# Editing a nanobody against thioredoxin

The target is a thioredoxin from the Terrabacteria group: MDLKNIENSNINLILEKNKVIILEFYTAWCPTCKMVAMALEEFEENHPEVFVLQVNADEFKDIANIYKVRTAPTILFIYHSNIYESHQGFIDVEELEEIINRIPKE

The starting nanobody is: QVQLVEYGGGSVQAGGYLRLSCVASGSISSIFLMGWYRQAPGKERELVASILDTGRTYYADSVKGRFTISRDNAKNTVYLQMNSLKPEDTAVYYCAAGLSRYTNELYWGQGTQVTVSS

Folding the sequences together gives this model.
């Protein structure tokens, strides 16, 4: 889901409602970001427990600054509203699954 | 230091076809991503298609089913087969290459003109 399509761009509500979030920062010119978007779509199909949120870093510069995002793509794995892991650059479905599986299952 | 040179641009009538190629040269150990962008007059440059070293592809919706991207990793060459060409495909086509999966740095070719007349 893209943040621009969420009412009032309310990222804080998403952080409250979801235990596990993948937060992907992208830019319009980024070809690697298109490949990551395809991997995220595939990942989502099998992981309903994970909320995938995509953020255009140029449209939401304030949010990108809060998370200290300097490059695209940047993928943040969020657990209970805190950054569990940060990844820069391309990531595929297998890597997404490996990182998610490391997050504590309580 | 990577140089990209495009070949195969030209003028065709609508419904026609063209095949573009792009050769990467220089100090290259590997190329993670190669792709094609295009820019029509007065428009922003847009991604047309890209392909990873693994063969995974992406196509813009506007070209899906008509264009095919492929690459030859041994020759550091990417191809774009353009079929069923439309006047809206008229643009300068740019080859791009990204050397690493960890960065978003792209090397660009000089571009080749594709003109599709009705």
């Amino acid at each position: 889901m893209d943040l621009k399509n969420i009412e009032n761009s309310n990222i804080n509500l998403i952080l409250e409602k979801n235990k596990v979030i993948i937060l992907e920062f992208y830019t319009a010119w980024c070809p690697t970001c298109k490949m990551v978007a395809m991997a995220l779509e595939e990942f989502e199909e099998n992981h309903p427990e994970v909320f995938v949120l995509q953020v255009n870093a140029d449209e939401f510069k304030d949010i990108a600054n809060i998370y200290k995002v300097r490059t695209a793509p940047t993928i943040l794995f969020i657990y209970h509203s805190n950054i569990y892991e940060s990844h820069q650059g391309f990531i595929d479905v297998e890597e997404l699954e490996e990182i998610i599986n490391r997050i504590p299952k309580e | 230091q990577v140089q990209l040179v495009e070949y195969g641009g030209g003028s065709v009538q609508a419904g026609g076809y063209l095949r573009l190629s792009c050769v990467a040269s220089g100090s290259i150990s590997s190329i993670f991503l190669m792709g094609w962008y295009r820019q029509a007059p007065g428009k922003e440059r847009e991604l047309v298609a890209s392909i990873l070293d693994t063969g995974r592809t992406y196509y813009a919706d506007s070209v899906k089913g008509r264009f095919t991207i492929s690459r030859d990793n041994a020759k550091n060459t990417v191809y774009l087969q353009m079929n069923s060409l439309k006047p809206e495909d008229t643009a300068v086509y740019y080859c791009a290459a990204g050397l690493s999966r960890y960065t978003n740095e792209l090397y660009w070719g000089q571009g080749t003109q594709v003109t599709v007349s009705s």

The site spans the target's Trp29 and Cys30, a helix bearing Pro31, Thr32, Lys34, Met35 and Met38, and a neighbouring patch around Thr71, Phe90 and Glu95. Numbering runs sequentially along each chain, without an antibody scheme. All structures and binding effects here come from computation rather than experiment.

Each variant edits the binder and is compared with the reference, the best design so far.

## CDR1, CDR3 and nearby positions

What is the expected effect of Leu33Lys with Thr57Ala? Leu33 rests on target Pro31, while Thr57 grazes target Met35 and Met38.

Result: Binding is expected to diminish greatly. No reliable pose emerges, perhaps because a charge suits the nonpolar proline ring poorly.

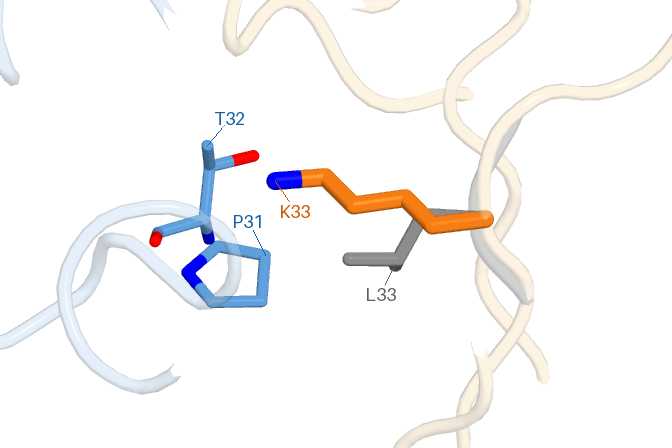
Leu33Lys is overlaid on the reference pose near target Pro31 and Thr32, with the old side chain gray, the new orange and target residues blue. These views use one predicted model apiece and draw its polar contacts as dashes; the text goes by what most predictions agree on, which may be fewer bonds.

What about Leu33Gln with Asn104Glu? Leu33 contacts target Pro31, and Asn104 just reaches target Ala72.

Result: They impair predicted binding. Gln33 hydrogen-bonds to target Thr32, Glu104 meets target Cys30 and Ala72, and binder Arg56 gains a salt bridge to target Asp92. These gains may not repay the lost hydrophobic contact.

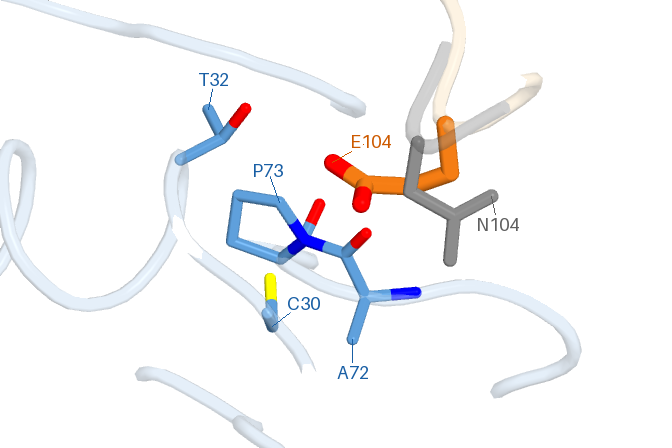
Asn104Glu is shown with target Cys30, Thr32, Ala72 and Pro73.

Does Gly98Glu with Thr103Pro outperform the reference? Neither original CDR3 residue touches the target consistently.

Result: Yes, it is predicted to bind better and becomes the reference. Glu98 hydrogen-bonds to target Thr32, and Pro103 lies against target Thr71, Gln88 and Gly89. Either addition could help, and proline may also stiffen the loop.

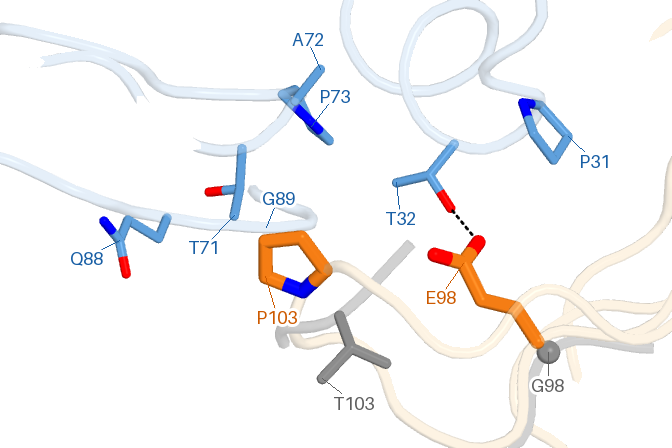
Gly98Glu and Thr103Pro appear with target Thr32, Thr71, Gln88 and Gly89.

## Along the target helix

Does Ser50Tyr with Ile51Val improve on the reference? Both old CDR2 residues skim target Met35, and Ser50 also skims target Pro31.

Result: No, modelled binding declines. Tyr50 hydrogen-bonds to the target's Met35 backbone and contacts its Met35, Met38 and Phe90, while Val51 makes no lasting contact. The pose changes, suggesting that the ring does not fit the earlier arrangement.

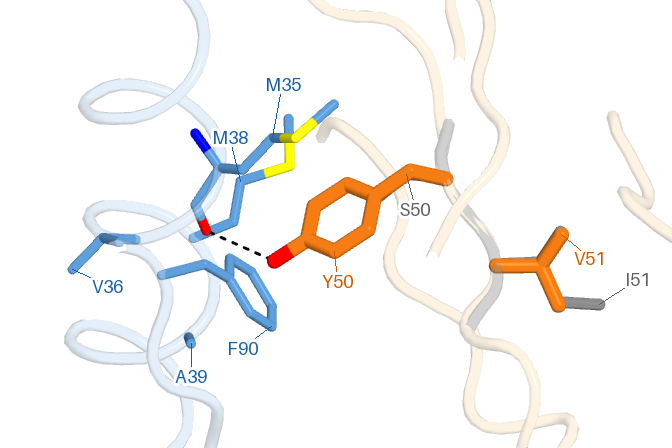
Ser50Tyr and Ile51Val appear near target Met35, Met38 and Phe90, with the old binder overlaid on the new pose.

What should we expect from Ser50Trp with Leu106Tyr? Ser50 lightly touches target Pro31 and Met35, and CDR3's Leu106 sits against that same proline.

Result: Much weaker binding is expected, with no dependable pose. The two aromatic rings may crowd the helix.

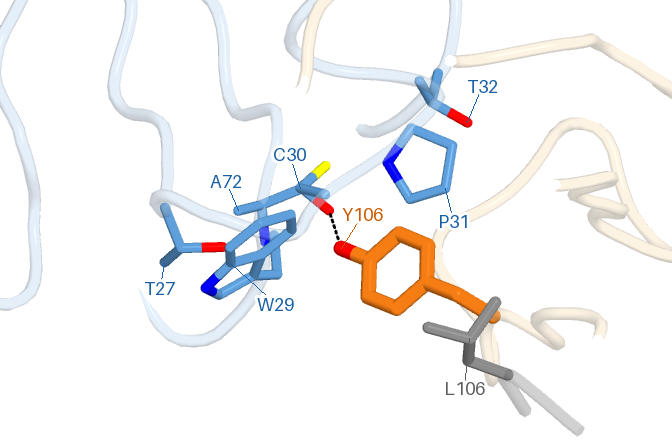
Leu106Tyr is shown with target Trp29, Cys30 and Pro31.

How do Tyr58Arg and Pro103Ile affect binding? Tyr58 lies on target Lys34 and Met35, and Pro103 on target Thr71, Gln88 and Gly89.

Result: They severely impair predicted binding and leave the pose uncertain. Arginine may be repelled by target Lys34, and losing proline may loosen CDR3.

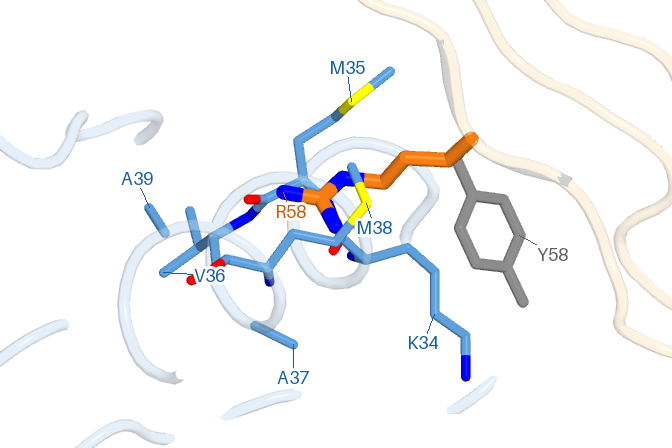
Tyr58Arg is overlaid on the reference pose near target Lys34, Met35 and Met38.

Does Leu52Met with Leu106Phe outperform the reference? Leu52 bridges target Met35 and Phe90, while Leu106 touches target Pro31.

Result: No, its computed binding is far worse. Met52 keeps only target Phe90, although binder Leu33 picks up target Met35, and Phe106 still meets target Pro31. The broken bridge or the ring's bulk may matter, but these modest contact changes hardly explain so large a drop.

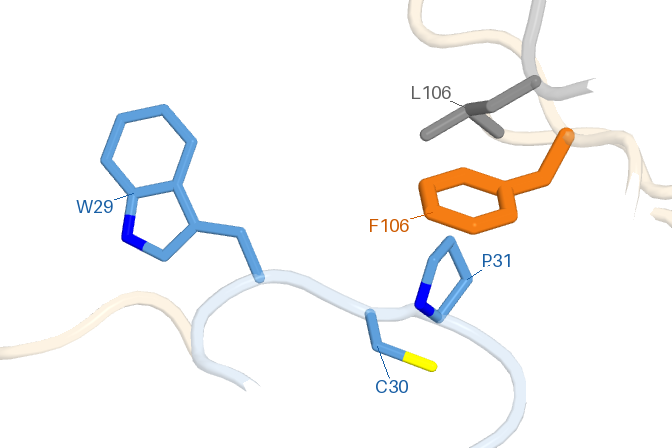
Leu106Phe appears with target Trp29, Cys30 and Pro31.

Is binding improved by Ile51Thr with Tyr58Val? Ile51 grazes target Met35, and Tyr58 covers target Lys34 and Met35.

Result: No, predicted binding declines sharply, and no convincing pose is found. Valine may cover the helix poorly, or threonine may unsettle the binder's own packing.

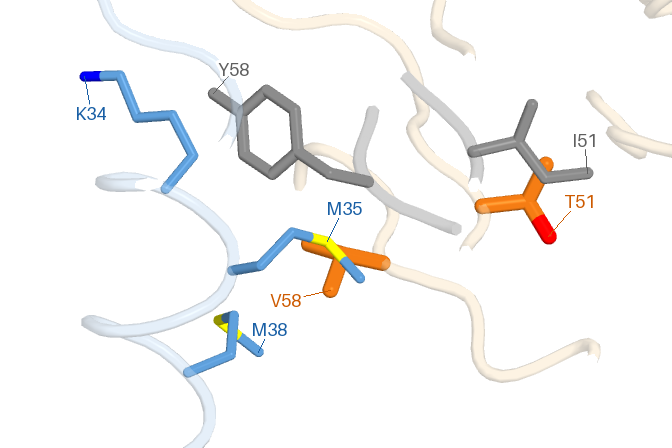
Ile51Thr and Tyr58Val are shown with target Lys34, Met35 and Met38.

What is the expected effect of Tyr58Arg with Tyr102Val? Tyr58 contacts target Lys34 and Met35, while Tyr102 brushes target Gln88 and Gly89.

Result: Binding is expected to diminish greatly, and the pose is unresolved. A second loss with Arg58 fits charge repulsion, though neither variant tests it alone.

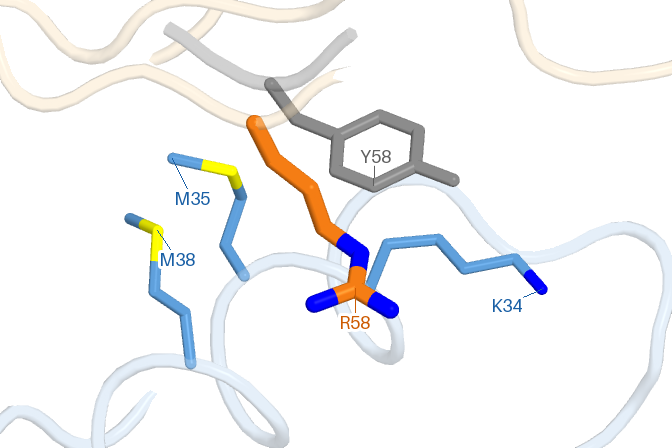
Tyr58Arg appears with target Lys34, Met35 and Met38.

## Around target Phe90

What do Arg56Asn and Arg101Leu do to binding? Arg56 skims target Met35, Met38, Ala39 and Glu42. Arg101 rests on target Phe90, hydrogen-bonds to its backbone and forms a salt bridge with target Glu95.

Result: They strongly impair modelled binding, leaving no trustworthy pose. Leucine cannot form the salt bridge, which may account for part of the loss.

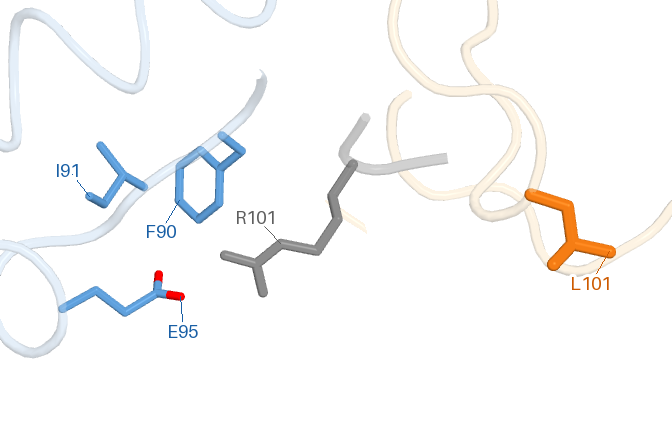
Arg101Leu is overlaid on the reference pose near target Phe90, Ile91 and Glu95.

Does Glu98His with Pro103Leu outperform the reference? Glu98 hydrogen-bonds to target Thr32, and Pro103 fits against target Thr71, Gln88 and Gly89.

Result: No, it is predicted to fall far short, with no clear pose. Histidine may miss the hydrogen bond, and leucine lacks proline's backbone constraint.

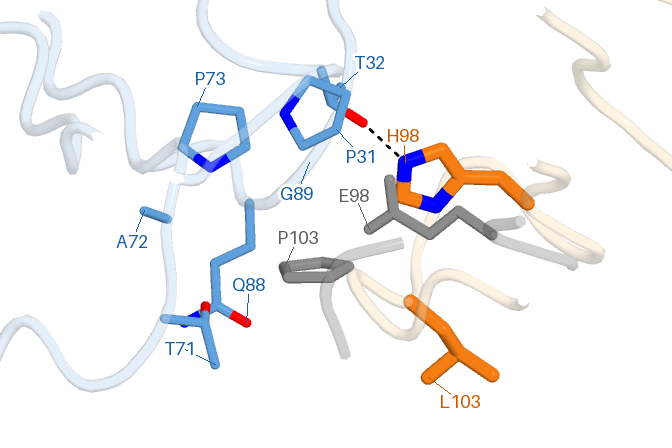
Glu98His and Pro103Leu appear with target Thr32, Thr71, Gln88 and Gly89.

Does binding improve with Leu52Arg and Tyr102Thr? Leu52 touches target Met35 and Phe90, while Tyr102 only just reaches target Gln88 and Gly89.

Result: No, computed binding declines steeply, and the binder cannot be placed reliably. Burying a charge between two hydrophobic side chains is probably costly.

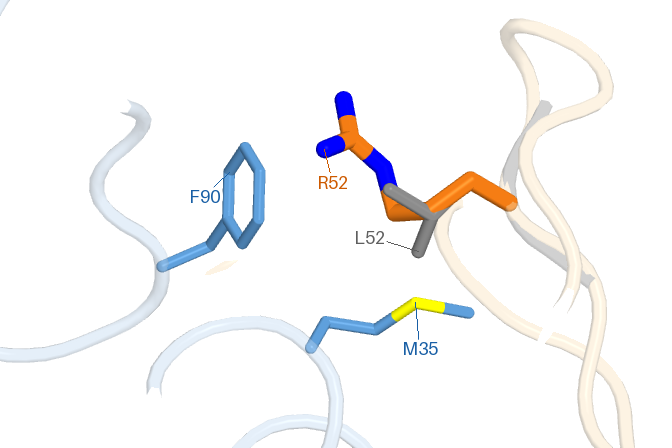
Leu52Arg is overlaid on the reference pose near target Met35 and Phe90.

What should we expect from Phe32Lys with Arg101Leu? Both old residues lean on target Phe90, and Arg101 also bonds to its backbone and pairs with target Glu95.

Result: Far weaker binding is expected, without a credible pose. The edits plausibly remove both aromatic packing and a charge pair from one patch.

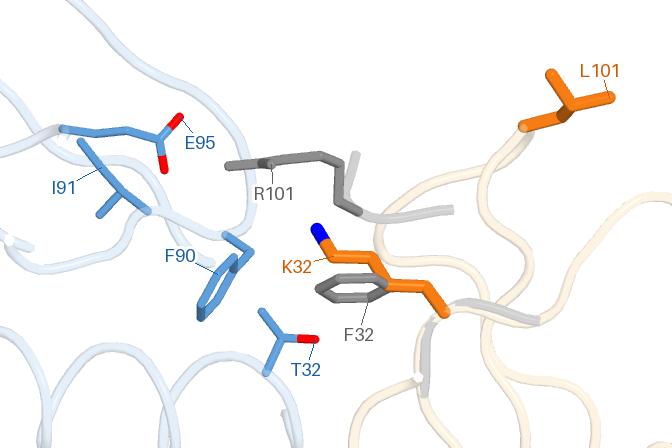
Phe32Lys and Arg101Leu are overlaid on the reference pose near target Thr32, Phe90 and Glu95.

## Around target Pro31, Lys34 and Met35

What about Ser50Leu with Tyr58Asn? Ser50 grazes target Pro31 and Met35, while Tyr58 rests on target Lys34 and Met35.

Result: They improve predicted binding, and both join the reference. Leu50 nestles against target Pro31, Lys34 and Met35, and Asn58 meets target Met35 and Met38. Elsewhere, binder Tyr37 trades its hydrogen bond to target Trp29 for packing, binder Arg56 settles on target Met35, and binder Leu47 leaves target Pro31. Leucine may fill space that serine leaves empty, without an aromatic ring's bulk.

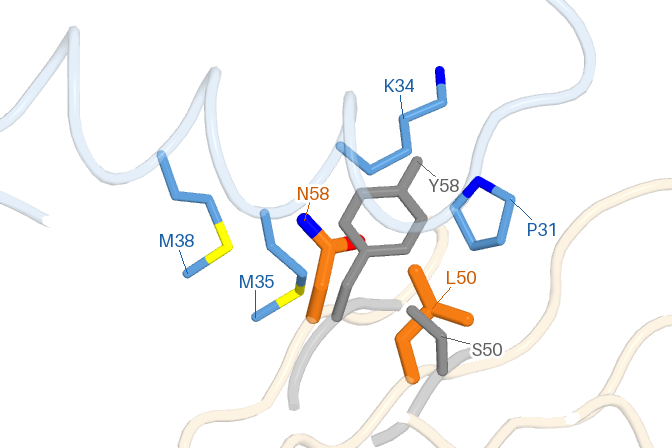
Ser50Leu and Tyr58Asn appear with target Pro31, Lys34, Met35 and Met38.

Does Asn58Lys with Tyr102Thr outperform the reference? Asn58 contacts target Met35 and Met38, and Tyr102 brushes target Gln88 and Gly89.

Result: No, it is predicted to underperform. Lys58 adds contact with target Lys34, Thr102 grazes only target Gly89, and binder Arg56 gains a salt bridge to target Asp92. Adjacent positive charges or the missing tyrosine ring may outweigh the gains.

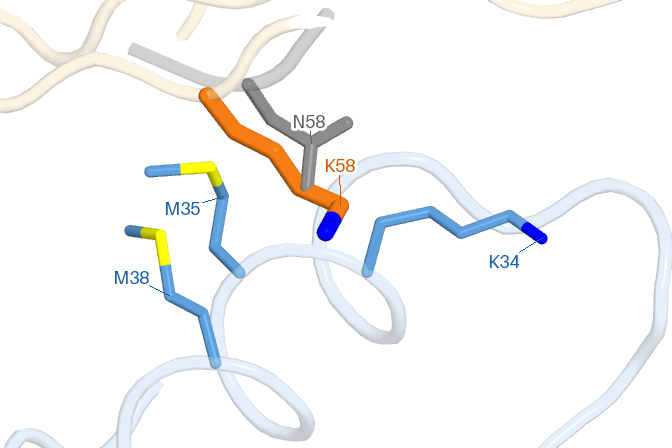
Asn58Lys is shown with target Lys34, Met35 and Met38.

Does Leu33Ile with Leu106Ile improve on the reference? Both leucines sit against target Pro31.

Result: Yes, modelled binding improves, and both edits are kept. The isoleucines retain that contact, with Ile33 adding target Met35 and Ile106 adding target Cys30. Binder Tyr37 and Asn58 gain hydrogen bonds to the target backbone at Trp29 and Lys34, respectively. Isoleucine's branching may fit more snugly while preserving hydrophobic character.

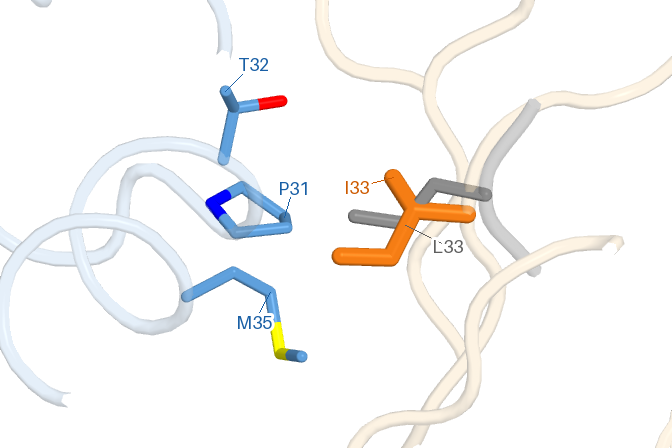
Leu33Ile appears with target Pro31, Thr32 and Met35.

## The whole interface

The best design carries Leu33Ile, Ser50Leu, Tyr58Asn, Gly98Glu, Thr103Pro and Leu106Ile. It has a confidently modelled interface and is predicted to bind far better than the starting nanobody.

Its sequence is: QVQLVEYGGGSVQAGGYLRLSCVASGSISSIFIMGWYRQAPGKERELVALILDTGRTNYADSVKGRFTISRDNAKNTVYLQMNSLKPEDTAVYYCAAELSRYPNEIYWGQGTQVTVSS

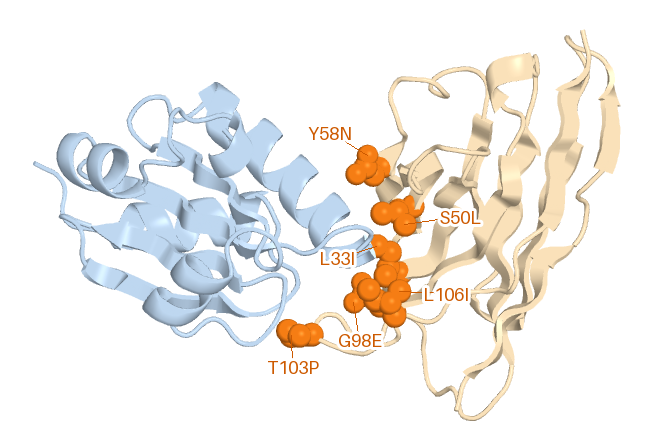
The final complex shows the target in pale blue, the binder in pale orange and side chains that differ from the start as orange spheres.

What does this target want from a binder? Because the edits come in pairs, each positional preference is an inference.

Around target Pro31 and Met35, the predictions favor branched aliphatic side chains: binder Ile33, Leu50, Leu52 and Ile106. At target Phe90, they favor keeping the binder's aromatic Phe32 and its Arg101, which combines packing, backbone hydrogen bonds and a salt bridge to target Glu95. Binder Pro103 supplies a compact, rigid contact nearby.

The favored polar partners are binder Glu98 for target Thr32 and binder Asn58 for the target's Lys34 backbone, while binder Arg56 pairs with target Glu42 in the final model. The unedited framework residues Tyr37, Arg45 and Trp108 surround target Trp29.

On the binder, the predictions argue against aromatic rings at 50 and 106, polar or charged residues at 33, positive charge at 32, 52 or 58, and valine at 58. They also discourage replacing Leu52, Arg101, Tyr102 or Pro103. Extra contacts alone are not enough: the favored side chains appear to match the local surface in size, shape and charge.